# A helical minibinder against an alpha-amylase/subtilisin inhibitor

The surface that this binder covers, on an alpha-amylase/subtilisin inhibitor from Pooideae grasses, is built from strands and loops. It presents a patch of aromatic and aliphatic side chains, bordered by charged residues and exposed backbone.

Target sequence: MEMPQTRETSSCNLPRSCSLNMFCLLLHLLAITTLPCSDNNTTQLVYDTEGNELNSKSNYYILPAKPASSGGLKAVPTDLRCLHFVVQERSETLLSTPLRFTPLPEHASATEPIRLSSDIWIEFHDLRSFCSDVLDWHLTGQVPESSSGEPKHVAAGSEEGLRSFAVFRVERHGIDLSGYKIVSCVDKGPCRDLGLHVYKDKTWLTISDKPFMVVFRKRTI

Starting binder, 64 residues: MSAEEEAEDREARRVLMEGGSGESRRDVLSRLVRTVQENPGSPKAKRYARILREMKAYYRARAQ

Here is the predicted structure of the unmutated complex.
């Protein structure tokens, strides 16, 4: 939906099929007065594990939504070309690589909270390396130790930075409120879910039909 | 670089950073990124990569 999102005080339709007895009218009035109106921006916020809004000024760890023995997402270098891949850390006790999110709002402040279904880009942060320019997430068919090119893997950075830009969104998965999923929206067509792919003793983040459900923990230091 | 190419690049920058009345930001992004990925090293891809870096710098500055 491309319409500008504006705040409205009410968009709730008054039910008109209710009979006019006293109880039905009272119930409809209560429902009208207690229904949340959805006119102020149709996009909901994303929250960290503390219940605070996810924002662009903070760094975060991306952790599995379900408690498990596996840890959060980290950057793994491939060679001297500044290309990294995104993998899941093996141990829950290791927090992994911090990330920063940058919203791409149409005309809103760049300091706005991160919203569901809104374009963002994602970058690893706090990597003090020769490649300090940018470790932006993007998709690549250049699969580690494989010639198939599938599934497309999430990578960060690049030799020249020419291929290191992609757009993502944070979404809920159906009615599951225990966490979020991340989707890639770089090509024409629908956004694609990111999930986990086990190959050659690593758990890679890739395009997948089975989403990796996550939570966001704010890095405090 | 032709005047037409310069005008197209200026419009792309405007849509990406300020919003536009025509092609959406996502469509412009998709087109530029695809060109960079499919034709790396070409003069067009280099121009588009520069535009994408400028856009990123713009939004990072606003996010500070």
């Amino acid at each position: 939906m491309e319409m500008p999102q504006t705040r409205e005080t009410s968009s709730c339709n008054l039910p008109r099929s209710c009979s006019l007895n006293m109880f039905c009218l009272l119930l409809h009035l209560l429902a009208i007065t207690t229904l949340p109106c959805s006119d102020n921006n149709t996009t909901q916020l994303v929250y960290d594990t503390e219940g605070n809004e996810l924002n662009s000024k903070s760094n975060y760890y991306i952790l599995p939504a379900k408690p498990a023995s596996s840890g959060g997402l980290k950057a793994v270098p491939t060679d001297l070309r500044c290309l990294h891949f995104v993998v899941q850390e093996r141990s829950e006790t290791l927090l992994s690589t911090p990330l920063r999110f940058t919203p791409l709002p149409e005309h809103a402040s760049a300091t706005e909270p991160i919203r569901l279904s809104s374009d963002i880009w994602i970058e690893f942060h706090d990597l003090r390396s020769f490649c300090s320019d940018v470790l932006d997430w993007h998709l690549t068919g250049q699969v580690p130790e494989s010639s198939s090119g599938e599934p497309k893997h999430v990578a960060a950075g690049s030799e020249e930075g020419l291929r290191s830009f992609a757009v993502f969104r944070v979404e809920r998965h159906g009615i599951d409120l225990s966490g979020y999923k991340i989707v890639s929206c770089v090509d024409k067509g629908p956004c694609r879910d990111l999930g986990l792919h086990v190959y050659k003793d690593k758990t890679w983040l890739t395009i997948s039909d089975k989403p990796f459900m996550v939570v966001f923990r704010k890095r405090t230091i | 670089m032709s005047a037409e190419e310069e005008a197209e690049d200026r419009e792309a920058r405007r849509v990406l950073m300020e919003g536009g009345s025509g092609e959406s930001r996502r469509d412009v992004l998709s087109r530029l990124v695809r060109t960079v990925q499919e034709n790396p090293g070409s003069p067009k891809a280099k121009r588009y990569a520069r535009i994408l870096r400028e856009m990123k710098a713009y939004y990072r500055a606003r996010a500070q």

The binder meets this surface with its second and third helices. All structures here are computed, and each effect on binding is a judgment drawn from the predicted interface, not a measurement. Each step modifies the best design so far, called the reference, which stays in place until a variant surpasses it.

## Step 1: R60Y

Binder R60, in helix 3, forms salt bridges with target E123 and D136, rests against V134 and lies near the like-charged R100. Were the binder to take on R60Y, the predicted result would be a large loss of binding. No reliable bound arrangement emerges, plausibly because tyrosine lacks arginine's charge and versatile hydrogen bonding.

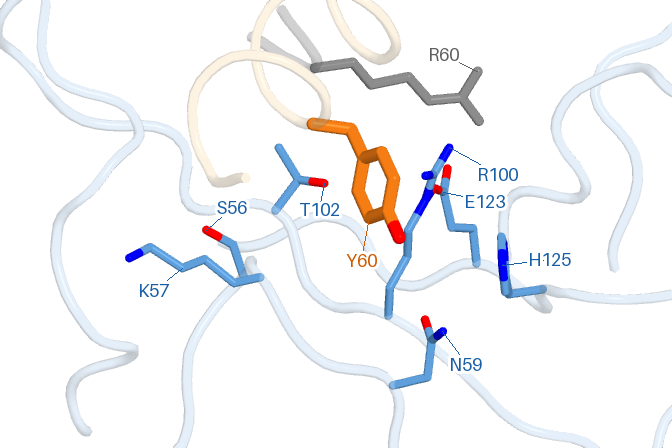
R60Y, with the old side chain gray, the new one orange, and target residues including R100, T102 and E123 blue. The close-ups each come from a single predicted structure, whose polar contacts are dashed; some don't hold up in repeat predictions, and the text doesn't count them.

## Step 2: R25V/R34V

In helix 2, binder R25 hydrogen-bonds to the backbone of target L104 and P105 and touches E106, while binder R34 has no steady partner. Consider R25V/R34V, which tends to worsen modelled binding. The binder's placement becomes uncertain. Valine's side chain cannot hydrogen-bond and suits helices poorly, so either replacement could be responsible.

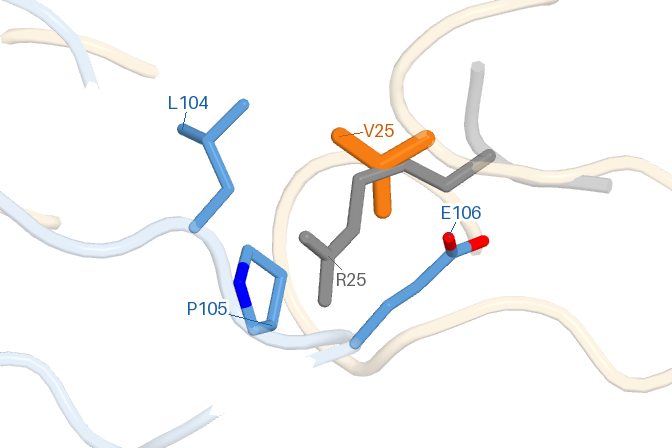
R25V beside target L104, P105 and E106.

## Step 3: V36Q/Y59L

Binder V36, in helix 2, grazes target L162 and R163; binder Y59, in helix 3, lies against target L104, P105 and W121. In terms of predicted binding, V36Q/Y59L makes the binder superior to the reference, and both replacements are kept.

The binder shifts, with L59 meeting target T102 and P105, and Q36 skimming target R163 through F165. Binder R26 gains a salt bridge to target E106, and binder R25 now bonds to the backbone of target H107. The benefit may come from this reseating, and neither replacement can be credited alone.

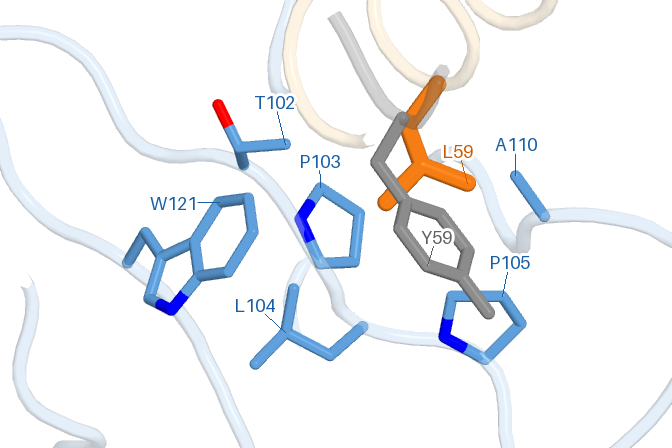
Y59L among target T102, L104, P105 and W121.

## Step 4: V33M/R60D

Binder V33, in helix 2, contacts target F165. Binder R60 now hydrogen-bonds to target T102 and the backbone of S56 and F101, alongside R100. Should V33M/R60D be made, recognition is expected to deteriorate sharply. No dependable complex results. Aspartate cannot donate those hydrogen bonds, and methionine may add crowding.

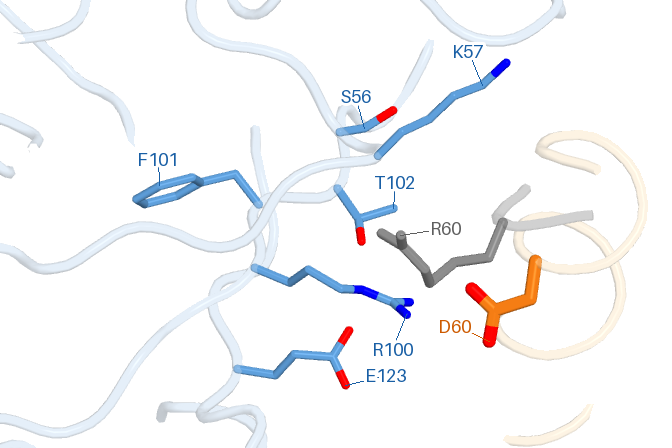
R60D near target S56, R100, F101 and T102.

## Step 5: L52F/L59A

In helix 3, binder L52 sits against target W121 and F165, and binder L59 against target T102 and P105. With L52F/L59A, the computed result would be a severe loss of binding. The model finds no convincing fit, perhaps because one position is overfilled, the other underfilled, or both.

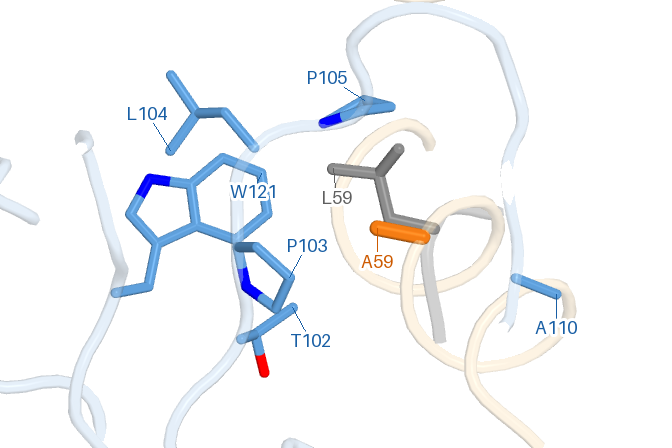
L59A near target T102, P105 and W121.

## Step 6: L52F/R60T

Binder L52 adjoins the rings of target W121 and F165, while binder R60 reaches target S56, F101 and T102. Consider L52F/R60T, which greatly worsens predicted binding. Placement is again unresolved. Threonine is probably too short for arginine's bonds, although the bulkier phenylalanine may share the blame.

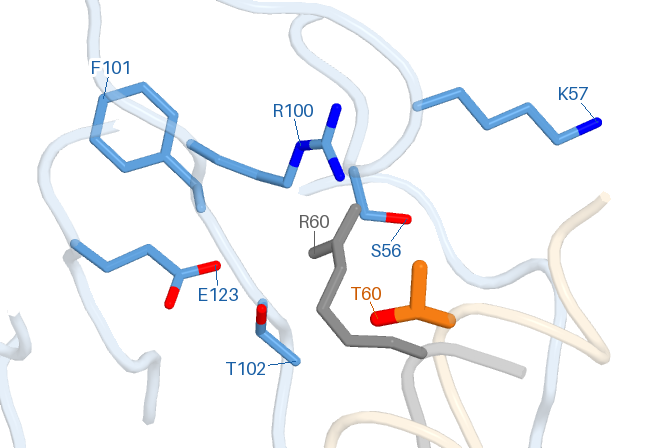
R60T beside target S56, F101 and T102.

## Step 7: L29A

Binder L29, in helix 2, nestles against target L104 and W121. In modelled binding, L29A makes the binder inferior to the reference. Alanine only brushes target L104, and binder R25 trades target H107 for the backbone of P105. Reduced burial of nonpolar surface is the likely cost.

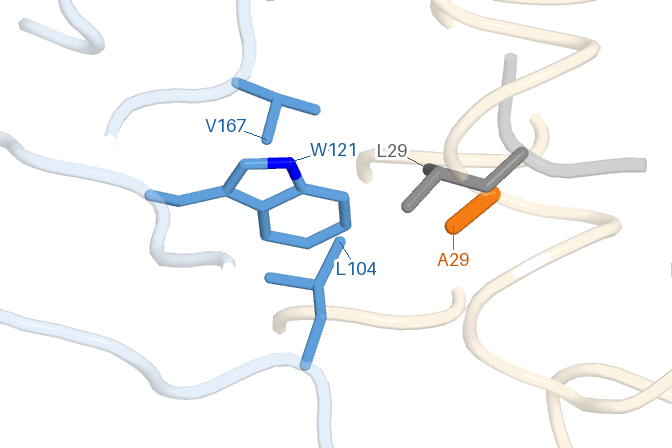
L29A facing target L104, W121 and V167.

## Step 8: L29D/R53L

Binder L29 covers target L104 and W121; binder R53, in helix 3, lies along target F165 and the like-charged R163. Should L29D/R53L be made, predicted recognition will deteriorate. D29 meets target F165, and L53 scarcely reaches target R163. A carboxylate on a nonpolar surface, or the lost packing, may outweigh any relief from repulsion.

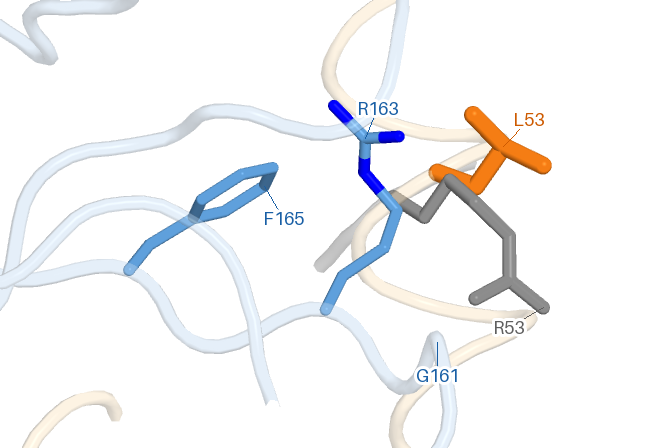
R53L beside target G161, R163 and F165.

## Step 9: R26N/R60Y

Binder R26, in helix 2, forms salt bridges with target E106 and D119, while binder R60 bonds to target S56, F101 and T102. Were the binder to adopt R26N/R60Y, much weaker binding would be expected. No trustworthy arrangement appears. R60Y was damaging alone in step 1 and may suffice to explain this.

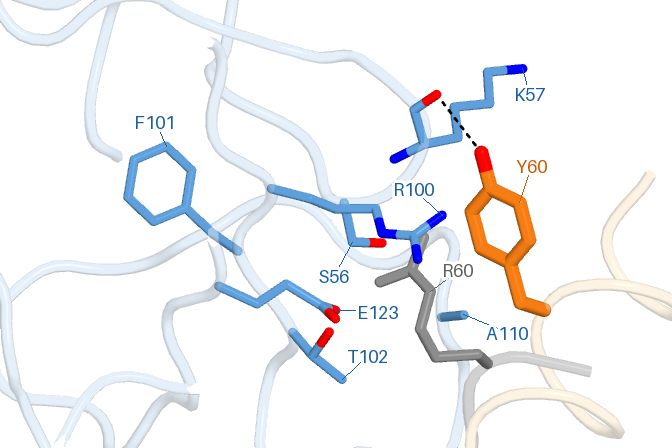
R60Y near target S56, R100, F101 and T102.

## Step 10: R26N/Q64Y

Binder R26 pairs with target E106 and D119, and the binder's terminal Q64 grazes target K57. Consider R26N/Q64Y, which tends to weaken computed binding. N26 hydrogen-bonds to target E106, while Y64 finds no steady partner. A neutral amide probably substitutes only partly for the salt bridges, though its effect is not isolated.

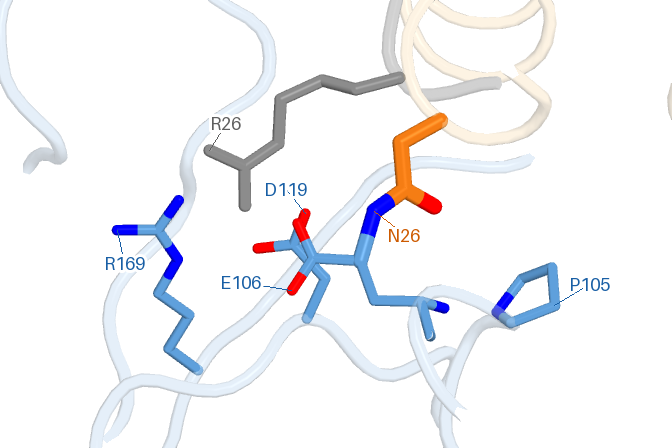
R26N among target E106, D119 and R169.

## Step 11: L59F

Binder L59 rests on target T102 and P105. In terms of predicted binding, L59F makes the binder superior to the reference, and it is carried forward.

The ring settles on target L104 and the binder moves again. Its R26 exchanges the salt bridge with target E106 for a bond to the backbone of D187, while binder L29 and V33 gain target F165 and S164, respectively. A broad nonpolar ring in helix 3 seems to favor an orientation that also suits helix 2.

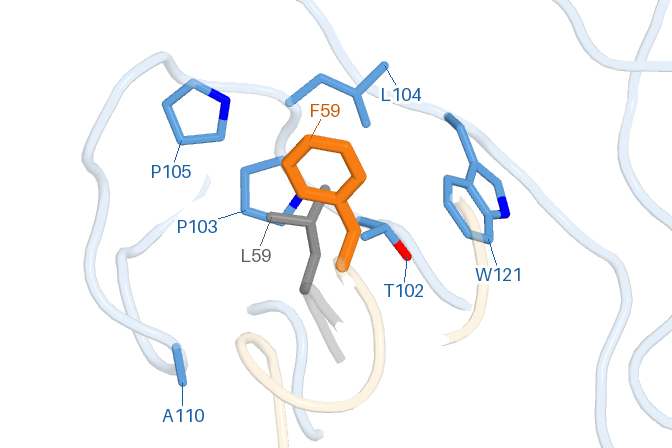
L59F among target T102, L104, P105 and W121.

## Step 12: F59V

Binder F59 leans on target L104. Should F59V be made, modelled recognition will deteriorate markedly. Valine contacts target T102 and P105, and the binder shifts, surrendering the contacts just gained by helix 2. This small, branched side chain appears unable to maintain the seating that the ring supports.

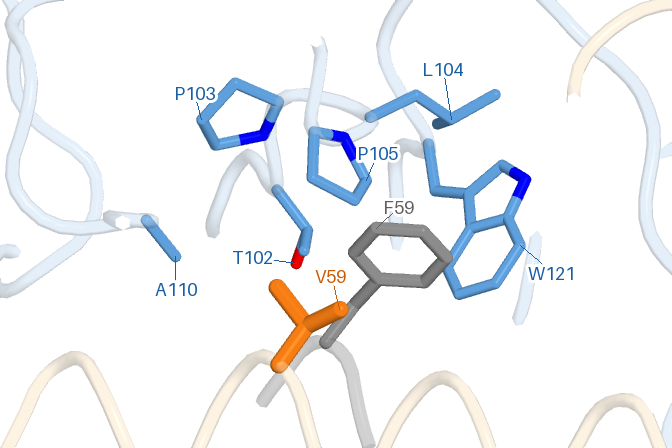
F59V beside target T102, L104 and P105.

## Step 13: R26T/F59M

Binder R26 bonds to the backbone of target C185 and D187, and binder F59 touches target L104. Were R26T/F59M introduced, the predicted result would be a large loss of binding. In the displaced binder, T26 hardly reaches target E106 and M59 lies on target P105. Losing the arginine's reach, the ring's shape or both could account for this.

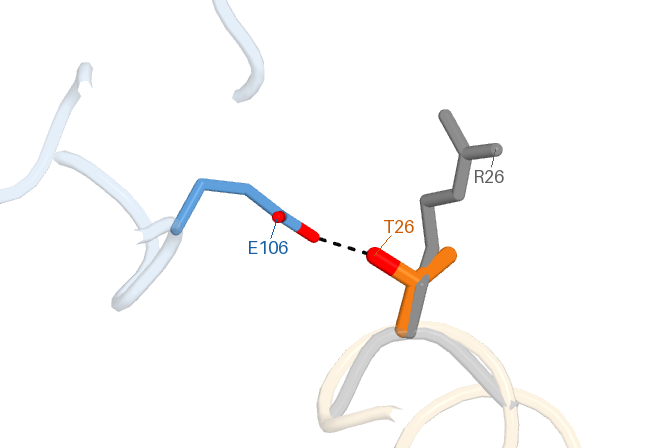
R26T near target E106, with the old binder superimposed on the new pose.

## Step 14: R25T/R26L

Binder R25 now only skims target L104 through E106, whereas binder R26 engages target C185 through D187. Consider R25T/R26L, which is computed to worsen binding greatly. The binder has no well-defined placement. Leucine's inability to replace the hydrogen bonds of R26 is a plausible cause, but threonine may contribute.

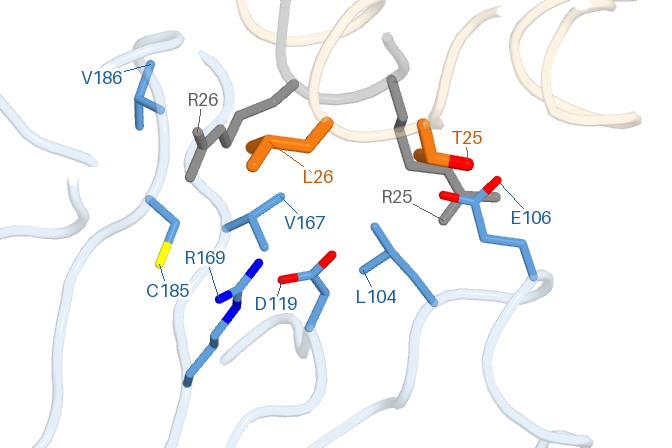
R25T/R26L near target E106, D119, C185 and V186.

## Step 15: G19N/R62L

Binder G19, in helix 1, makes no steady contact; binder R62, in helix 3, touches target A110 and shares a backbone hydrogen bond with it. For binding the target, G19N/R62L is predicted to make the binder superior, and this variant becomes the reference.

N19 remains unengaged, while L62 rests on target A108. Binder R26 gains a salt bridge with target D119 and releases D187. Leucine may suit this alanine-bearing stretch, but an indirect contribution from N19 cannot be excluded.

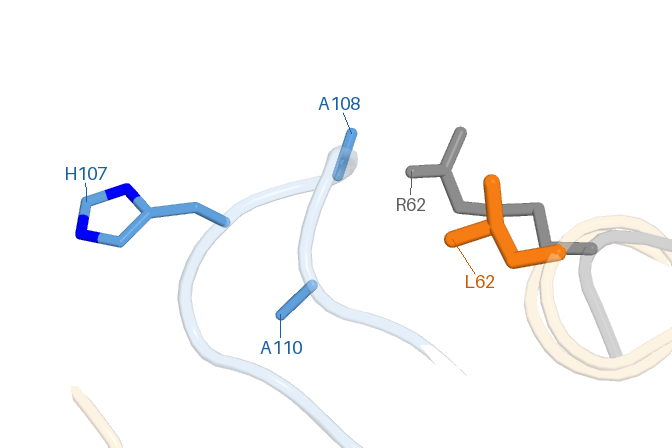
R62L beside target H107, A108 and A110.

## Step 16: S21T/S30A

Binder S21, in a loop, brushes target E106; binder S30, in helix 2, hydrogen-bonds to the backbone of target V186. Should S21T/S30A be made, recognition is expected to deteriorate severely. T21 keeps its glancing contact, A30 only grazes target V186, and some contacts elsewhere disappear. The missing hydroxyl at binder position 30 is the likelier cause, although it is not tested alone.

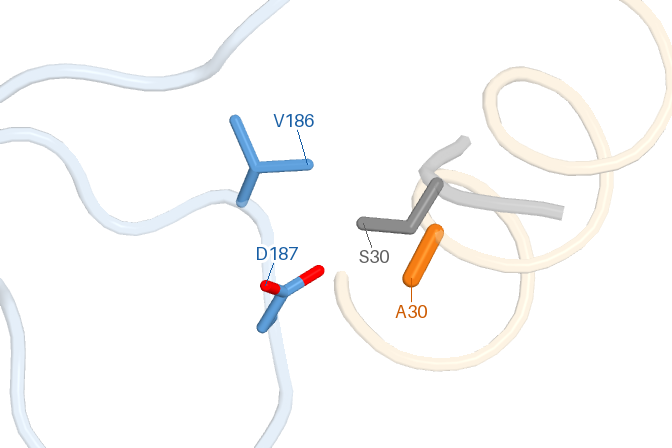
S30A facing target V186 and D187.

## Step 17: L29R

Binder L29 now lies against target F165. Were the binder to take on L29R, the modelled result would be a major loss of binding. No credible complex forms, presumably because a long, charged side chain fits poorly against this hydrophobic patch.

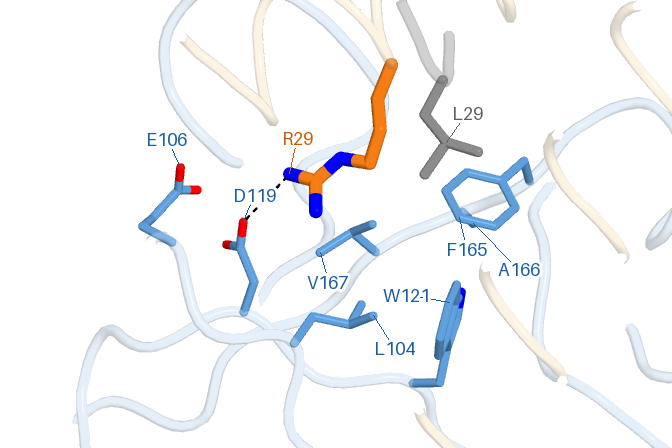
L29R among target L104, W121, F165 and V167.

## The resulting design

The best design overall comes from step 15 and carries G19N/V36Q/Y59F/R62L. Its interface is modelled with confidence, and its predicted binding is far better than that of the starting binder.

Final sequence: MSAEEEAEDREARRVLMENGSGESRRDVLSRLVRTQQENPGSPKAKRYARILREMKAYFRALAQ

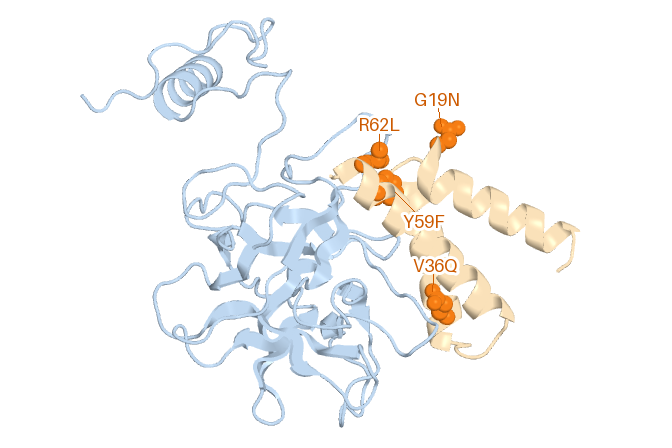
The final complex, with the target pale blue, the binder pale orange, and side chains that differ from the start as orange spheres.

## What this target wants from a binder

The predictions favor nonpolar cover for target L104, P105, W121 and F165, supplied by binder L29, L52, M55 and F59. At binder position 59, single replacements place phenylalanine above leucine and far above valine. At position 29, leucine is preferred to both alanine and arginine.

Around this center, they favor side chains that hydrogen-bond to exposed backbone. Binder R60 reaches target S56 and F101, binder S30 reaches target V186, and binder R25 reaches target L104 and P105. Binder R26 adds a salt bridge to target D119. Binder Q36 and L62 are reasonable to keep, although, like most of these border positions, they are tested only in paired replacements.

The predictions argue against shrinking or charging the binder's hydrophobic center and, less certainly, against enlarging L52. They also discourage removing binder R26 or R60 merely because a target arginine lies nearby, since every variant lacking either is predicted to bind less well.